User: The target is LptC, a periplasmic protein of the LPS export ABC transporter from a Sphingobacteriales bacterium. What site does this minibinder use?

Target sequence: MAALLWGCFFLVSCENDIHEVQSLSKQPLNVEVMDTVTSYLSQGGKTKAKLSSIYMVRTQDTLPRVEFPKSLHVDFYSDSATLESFLDARYAKYFEGRNQVFLRDSVKVFNIKGDTLWTNELWWDQGQQKFYTDKAFRVWQHDKYIVGTGLEAGQDLKWYKMKNVNNSIIDVPANQFPQ

Starting binder: QQRMKLKMTKKGNTYYLYVEAKPRRRRRGSGRRDELVVKLAQFQVMLLEMEEFLSFLFSDTEEEQ

Co-folded model of the target and the binder:
Amino acid sequence: MAALLWGCFFLVSCENDIHEVQSLSKQPLNVEVMDTVTSYLSQGGKTKAKLSSIYMVRTQDTLPRVEFPKSLHVDFYSDSATLESFLDARYAKYFEGRNQVFLRDSVKVFNIKGDTLWTNELWWDQGQQKFYTDKAFRVWQHDKYIVGTGLEAGQDLKWYKMKNVNNSIIDVPANQFPQ
Amino acid sequence: QQRMKLKMTKKGNTYYLYVEAKPRRRRRGSGRRDELVVKLAQFQVMLLEMEEFLSFLFSDTEEEQ
Repeated sequence: MAALLWGCFFLVSCENDIHEVQSLSKQPLNVEVMDTVTSYLSQGGKTKAKLSSIYMVRTQDTLPRVEFPKSLHVDFYSDSATLESFLDARYAKYFEGRNQVFLRDSVKVFNIKGDTLWTNELWWDQGQQKFYTDKAFRVWQHDKYIVGTGLEAGQDLKWYKMKNVNNSIIDVPANQFPQ
Repeated sequence: QQRMKLKMTKKGNTYYLYVEAKPRRRRRGSGRRDELVVKLAQFQVMLLEMEEFLSFLFSDTEEEQ
């Protein structure tokens, strides 16, 4: 039956209800560990994001949080289901009760055109309504290369500010002279 | 508006999580795994907003002083 194969094809053949088979590892009662996680987020029936990590830790103590201590990779999809942009970080943390995201250790956000933001750390803080870093950042866009420290943007995406732009490095292409 | 659909499966040593954002919750006791999937969905929604920040930052006409 094509519908059954389709369900199995999506790894959702038992999609009638939310079920899971999970063996808890031997860890503290307030800690849950998963190795190798792939998480799909859909909106309006369309996949918008695919999160991948080799190691995830959820801790439910006085500061409930989800951590990705060994890397995080996210694919972001357009409304037409094409791959559009990506996020990589060597460490990520989500503070569940505070709706704060913290990324560090080589945070890279880029699109398929190669436009790239790199920084040592990046915060998304719902309480402050902004995305920010106080650390070094680098931006590649087309033929523009910006290096600085301190970058922030409003969550409403109506403004951004680069605090200390040290220099714009606009390199002459290596093959300029022989052409 | 849309009913939340949550699923977690394990194939080999990989966990596959599926969630539809903006759920319309049914009355039920949520299991620990259901709660985890919801938290990951919330995290991924925030990451989508962060991706929109990239698009905003790279707007070709944005060179505001």

Expert: The site is mostly β-sheet. The binder's second strand pairs with the target strand around T38 and Y40, while its helix lies along a hydrophobic surface that includes target L51, F76, Y94 and W124. All structures and outcomes here are computed, not measured.

User: What does F43V/L47F/E35S do to the binder?

Expert: It is predicted to impair binding, so the start remains the working design. Originally, helix residue F43 nestles among target L51, F68, L72, Y94 and V101, L47 meets target F76, and E35 forms a salt bridge with target R58. The variant cannot be placed reliably, leaving the cause unresolved.

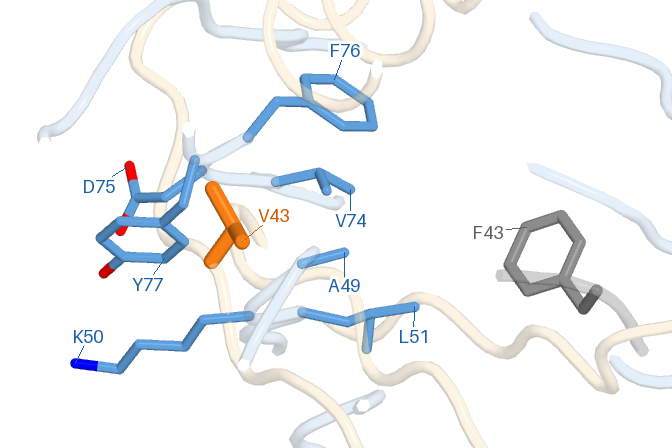
F43V is laid onto the earlier pose, with the old side chain gray, the new one orange and target residues, including L51 and F76, blue. Only one of the repeated predictions is pictured each time, with dashes for its possible hydrogen bonds; the text goes by what most predictions agree on, which may be fewer bonds.

User: And K5H/R32I?

Expert: Predicted affinity is about the same, and neither is kept. Strand position 5 has no lasting target contact either way, and helix position 32 gives up only a glancing touch of target L29, E32 and R58.

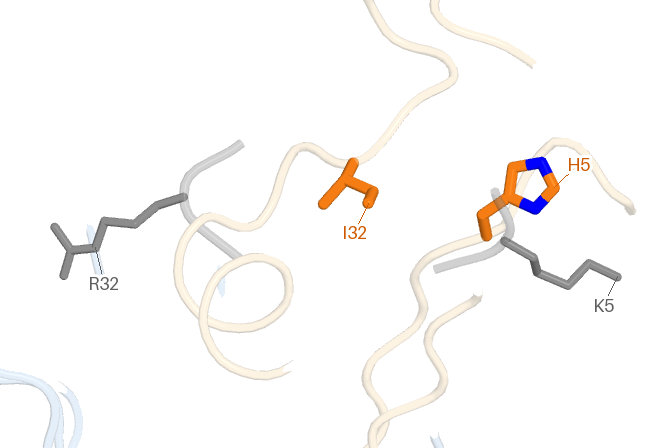
K5H/R32I is shown with the old binder laid onto the new pose.

User: What about L6H/F43T?

Expert: Little change is predicted, and the working design stays. Strand position 6 remains off the interface. T43 keeps only target Y94 from the phenylalanine's pocket, though new contacts, including a hydrogen bond from binder R32 to the target's V31 backbone, may compensate.

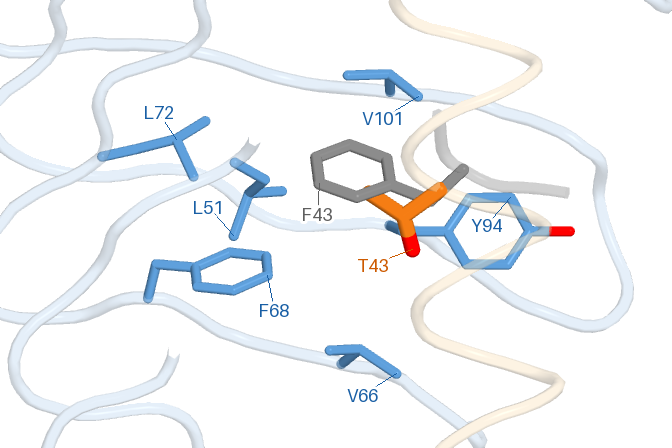
F43T is shown among target L51, F68, L72 and Y94.

User: How does E63P fare?

Expert: It brings a predicted gain and becomes the working design. The tail glutamate had no steady partner, whereas proline rests against target Y160, and binder T61 gains a backbone hydrogen bond to that tyrosine. Proline's rigid ring may help settle the tail.

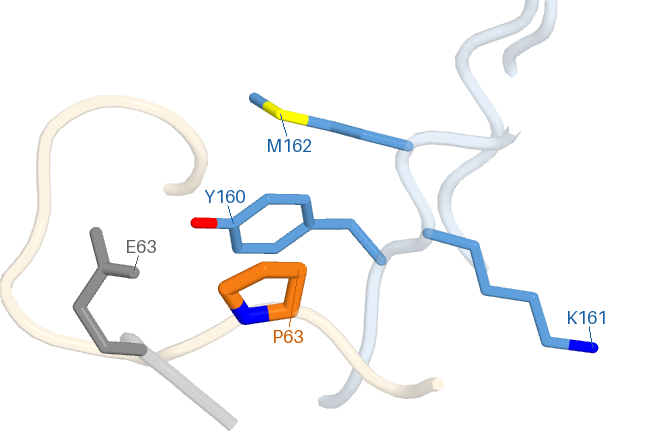
E63P is shown near target Y160, with the old binder laid onto the new pose.

User: What happens with P23K/Q42L?

Expert: Predicted affinity is far lower, so both are dropped. Loop residue P23 had no regular target contact, and helix residue Q42 lay against target Y94. With no dependable pose for the variant, contacts cannot explain the loss.

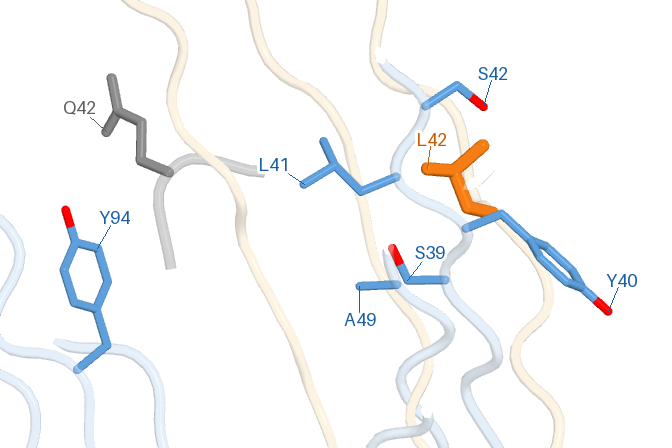
Q42L is laid onto the earlier pose, with target S39, L41 and Y94.

User: And K22G/R24Q/L36T?

Expert: This design is predicted to strengthen binding, and all three carry forward. Loop positions 22 and 24 stay clear of the target. On the helix, L36 touched target M34, M56 and R58; threonine gives up M56 but hydrogen-bonds to target E32 and R58. A hydroxyl plausibly suits this charged edge, although its effect is not isolated.

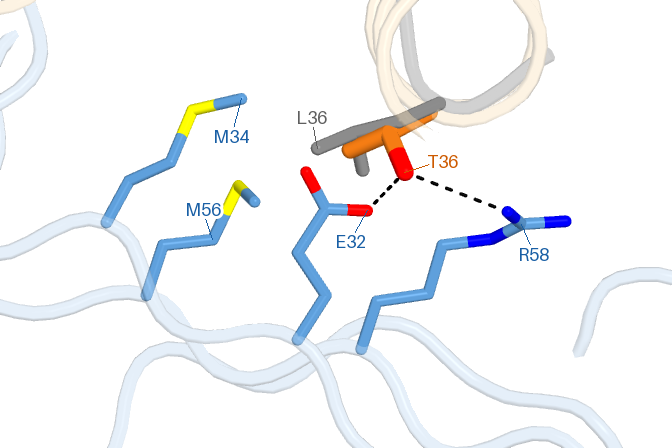
L36T is shown with target E32, M34, M56 and R58.

User: What does M46L/L57I do?

Expert: Predicted binding holds level, and the pair is not adopted. Leucine at helix position 46 meets target Y94, N99, V101 and W124, just as methionine did. I57 loses target L117 but retains L151 and Y160. These similar hydrophobic residues appear tolerated.

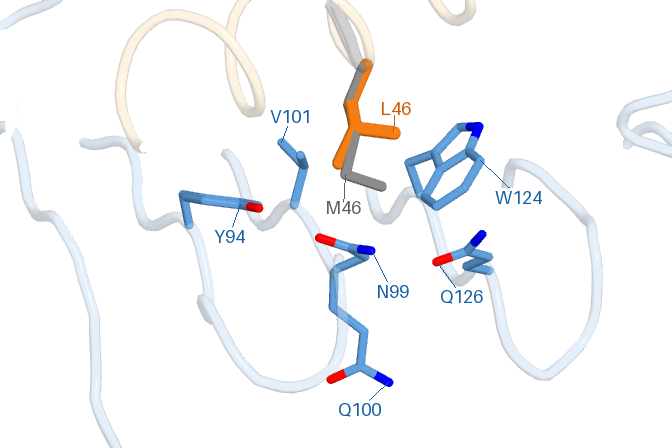
M46L is shown with target Y94, N99, V101 and W124.

User: How about R32Q/Q44M/E51K/L54M?

Expert: No clear change in affinity is predicted, so the working design stands. Along the helix, M44 trades hydrogen bonds to target S39 for broader packing, Q32 loses hydrogen bonds to the target backbone, and M54 keeps target V109 but not F110. K51 turns a like-charge encounter with target E84 into a salt bridge. Gains and losses may cancel.

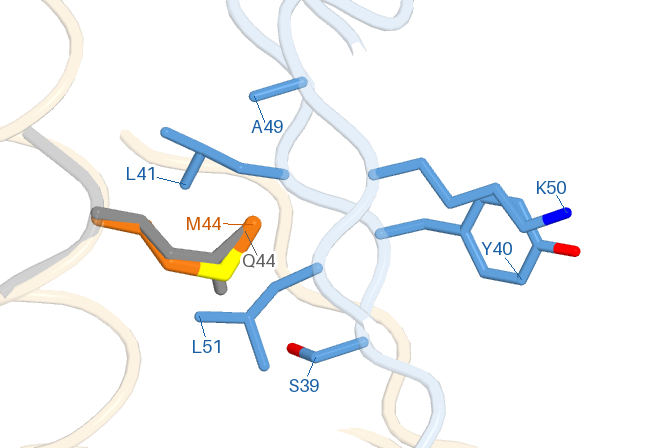
Q44M is shown with target S39, L41, A49 and L51.

User: And A21S/R32V/M50I/F58L?

Expert: The predicted result is neutral, and none is retained. S21 preserves strand pairing with target S42, while V32 only grazes the target. I50 loses target L103 and W124, and L58 loses a backbone hydrogen bond to target Q141. A new hydrogen bond from binder E49 to target Q155 may offset this.

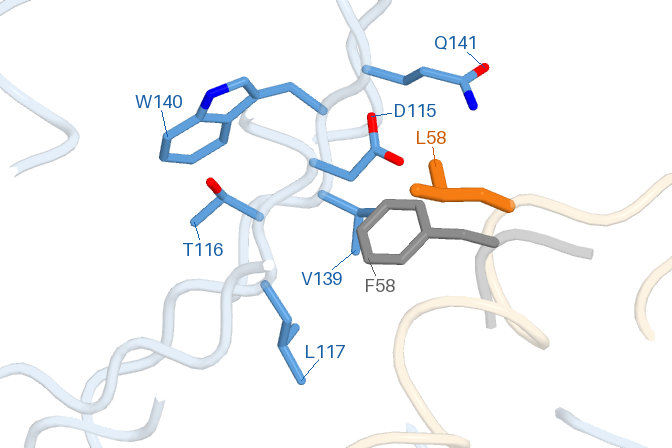
F58L is shown with target D115, V139 and Q141.

User: What comes of N13F/E35D?

Expert: Predicted affinity is higher, making this the working design. D35 keeps the salt bridge to target R58, and strand position 13 goes from brushing target D35 and T36 to brushing Q43. The pose shifts: binder Y15 leaves target M34 and T36 for L41 and Q43. That rearrangement may matter more than either side chain's own contacts.

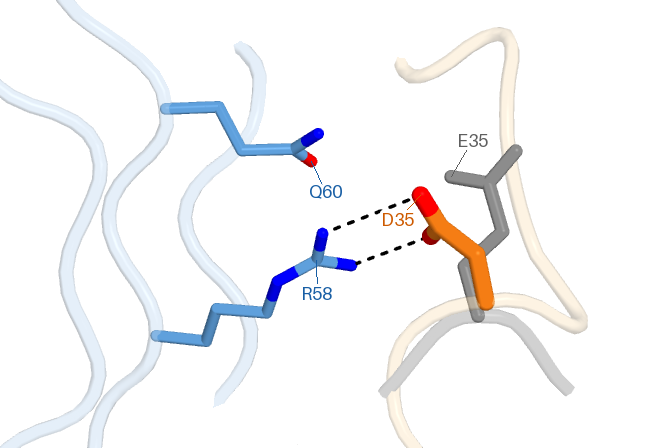
E35D is shown with target R58 and Q60.

User: What about G29T/D35R/V45I/L57I?

Expert: These helix substitutions are predicted to improve binding and are kept. Position 29 remains peripheral, I45 still meets target L41, I57 loses target L117, and R35 gives up the salt bridge to target R58. Those contacts do not explain the gain, though binder R33 newly engages target V33 and M34.

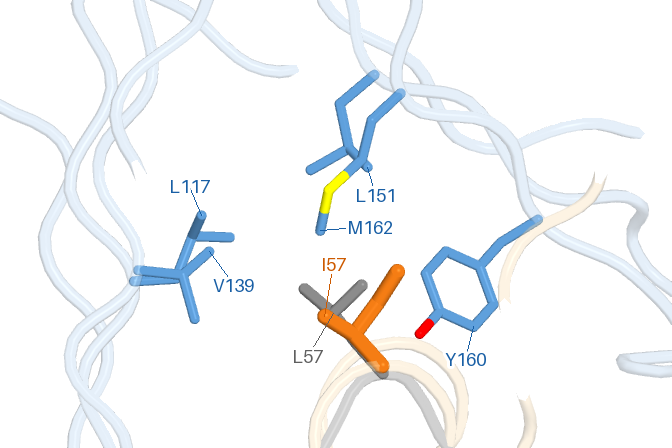
L57I is shown with target L117, L151 and Y160.

User: And Y15F/L54M/F58V?

Expert: A large predicted loss rules this design out. Strand residue F15 exchanges target Q43 for S39, and M54 adds target F110. Near the helix's end, V58 loses the ring's packing against target T116, L117 and V139. Valine may be too small, since an earlier design tolerated leucine, but the other substitutions could contribute.

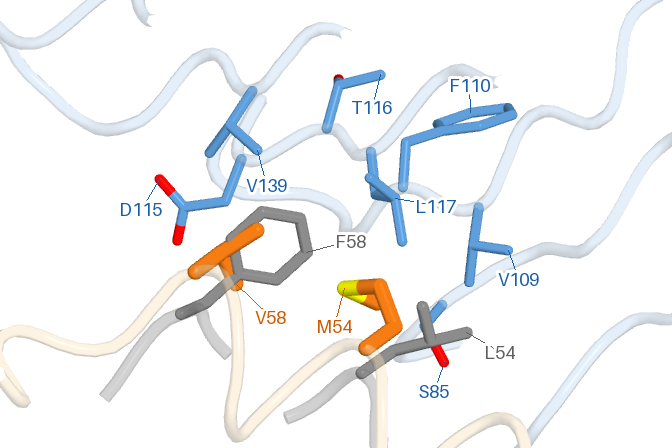
L54M/F58V is shown with target V109, F110, L117 and V139.

User: How does V19I/R25P/R33N/T36Y do?

Expert: It is predicted to weaken binding sharply and is discarded. Loop residue P25 loses the salt bridge to target D35, N33 loses target V33 and M34, and Y36 reaches target M56 but forfeits the hydrogen bond to R58. Strand residue I19 only skims target S39. Losing these polar links together is a plausible cause.

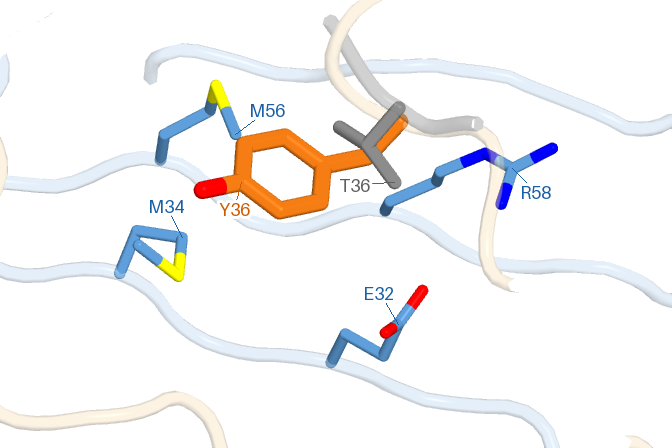
T36Y is shown with target E32, M34, M56 and R58.

User: What about F43Y/E49F/E62D?

Expert: Predicted affinity is much lower, so the working design stays. E49 had hydrogen-bonded to target W124, and tail residue E62 lightly touched target Y160. Tyrosine at binder position 43 could push a hydroxyl into a largely nonpolar pocket, but without a trustworthy pose this is conjecture.

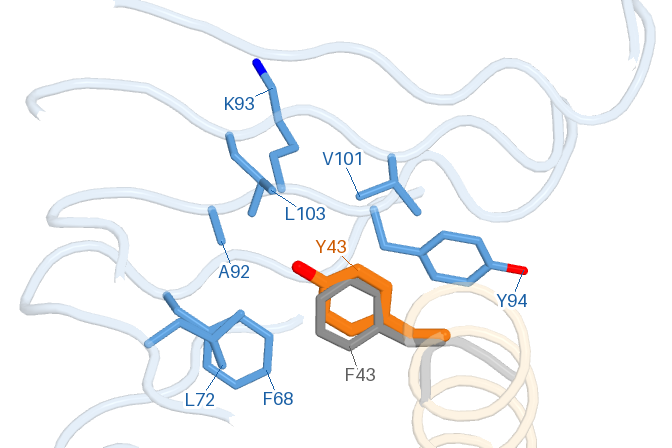
F43Y is shown with target F68, L72, Y94 and V101.

User: And R27P/M46L/L54M?

Expert: This is a predicted loss, and nothing carries forward. Positions 46 and 54 keep their partners, and position 27 has none before or after, while binder E49 loses its hydrogen bond to target W124. Since M46L and L54M each appeared in neutral designs, proline disturbing the helix is a reasonable suspicion.

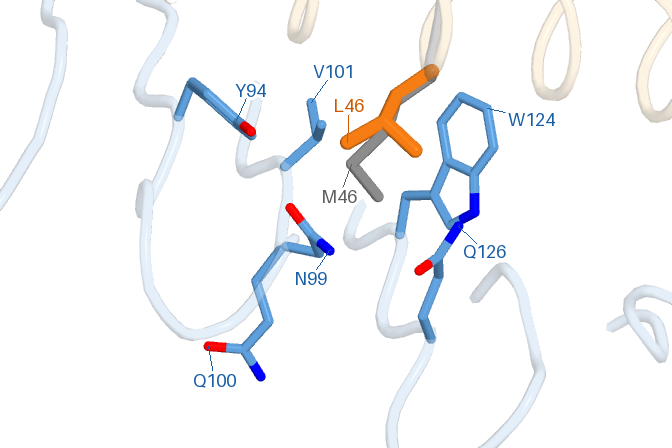
M46L is shown beside target Y94, V101 and W124.

User: What does Y16D/F53A do?

Expert: It leaves predicted binding essentially unchanged and is not adopted. D16 preserves strand pairing with target S42, which uses backbone atoms. On the helix, A53 loses target L122 and A153, keeps F131 and gains W124. New packing by binder M46 and L47 may make up for the missing ring.

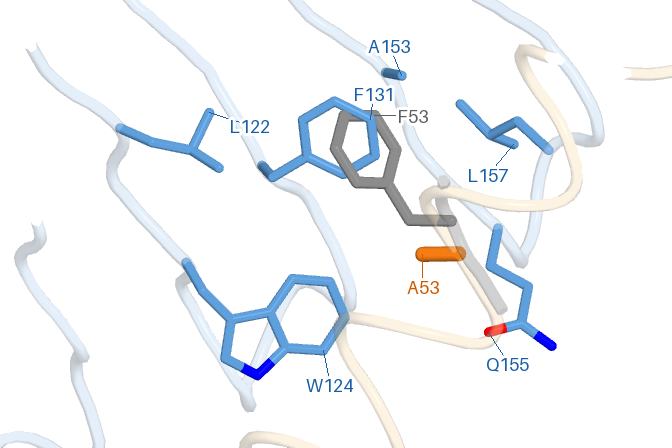
F53A is shown with target L122, W124, F131 and A153.

User: Which design is best overall?

Expert: The one carrying N13F/K22G/R24Q/G29T/E35R/L36T/V45I/L57I/E63P. Its predicted binding is far stronger than the start's, and its interface is modelled with confidence.

Final binder: QQRMKLKMTKKGFTYYLYVEAGPQRRRRTSGRRDRTVVKLAQFQIMLLEMEEFLSFIFSDTEPEQ

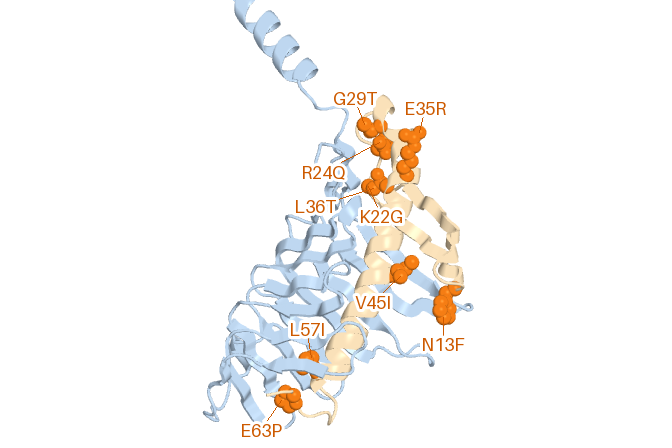
The final complex shows the target in pale blue and the binder in pale orange, with side chains that differ from the start as orange spheres.

User: What does this target want from a binder?

Expert: The predictions favor a paired strand beside a hydrophobic helix face. Binder positions 16, 18 and 20 make backbone hydrogen bonds with target S42, Y40 and T38. Binder F43, M46, L47, M50, L54 and F58 supply nonpolar packing, with some latitude: leucine at 46 or 58, threonine at 43 and alanine at 53 all occur in neutral designs.

At the edge, they favor polar partners: binder R25 for target D35, R33 for the target's V33 backbone, and T36 for target R58. In the tail they favor proline at 63 against target Y160, the only gain traced to a single substitution.

They argue against valine at binder position 58, valine or tyrosine at 43, proline at helix position 27, and stripping those polar edge contacts together. Each warning is tentative, because it comes from substitutions made in combination.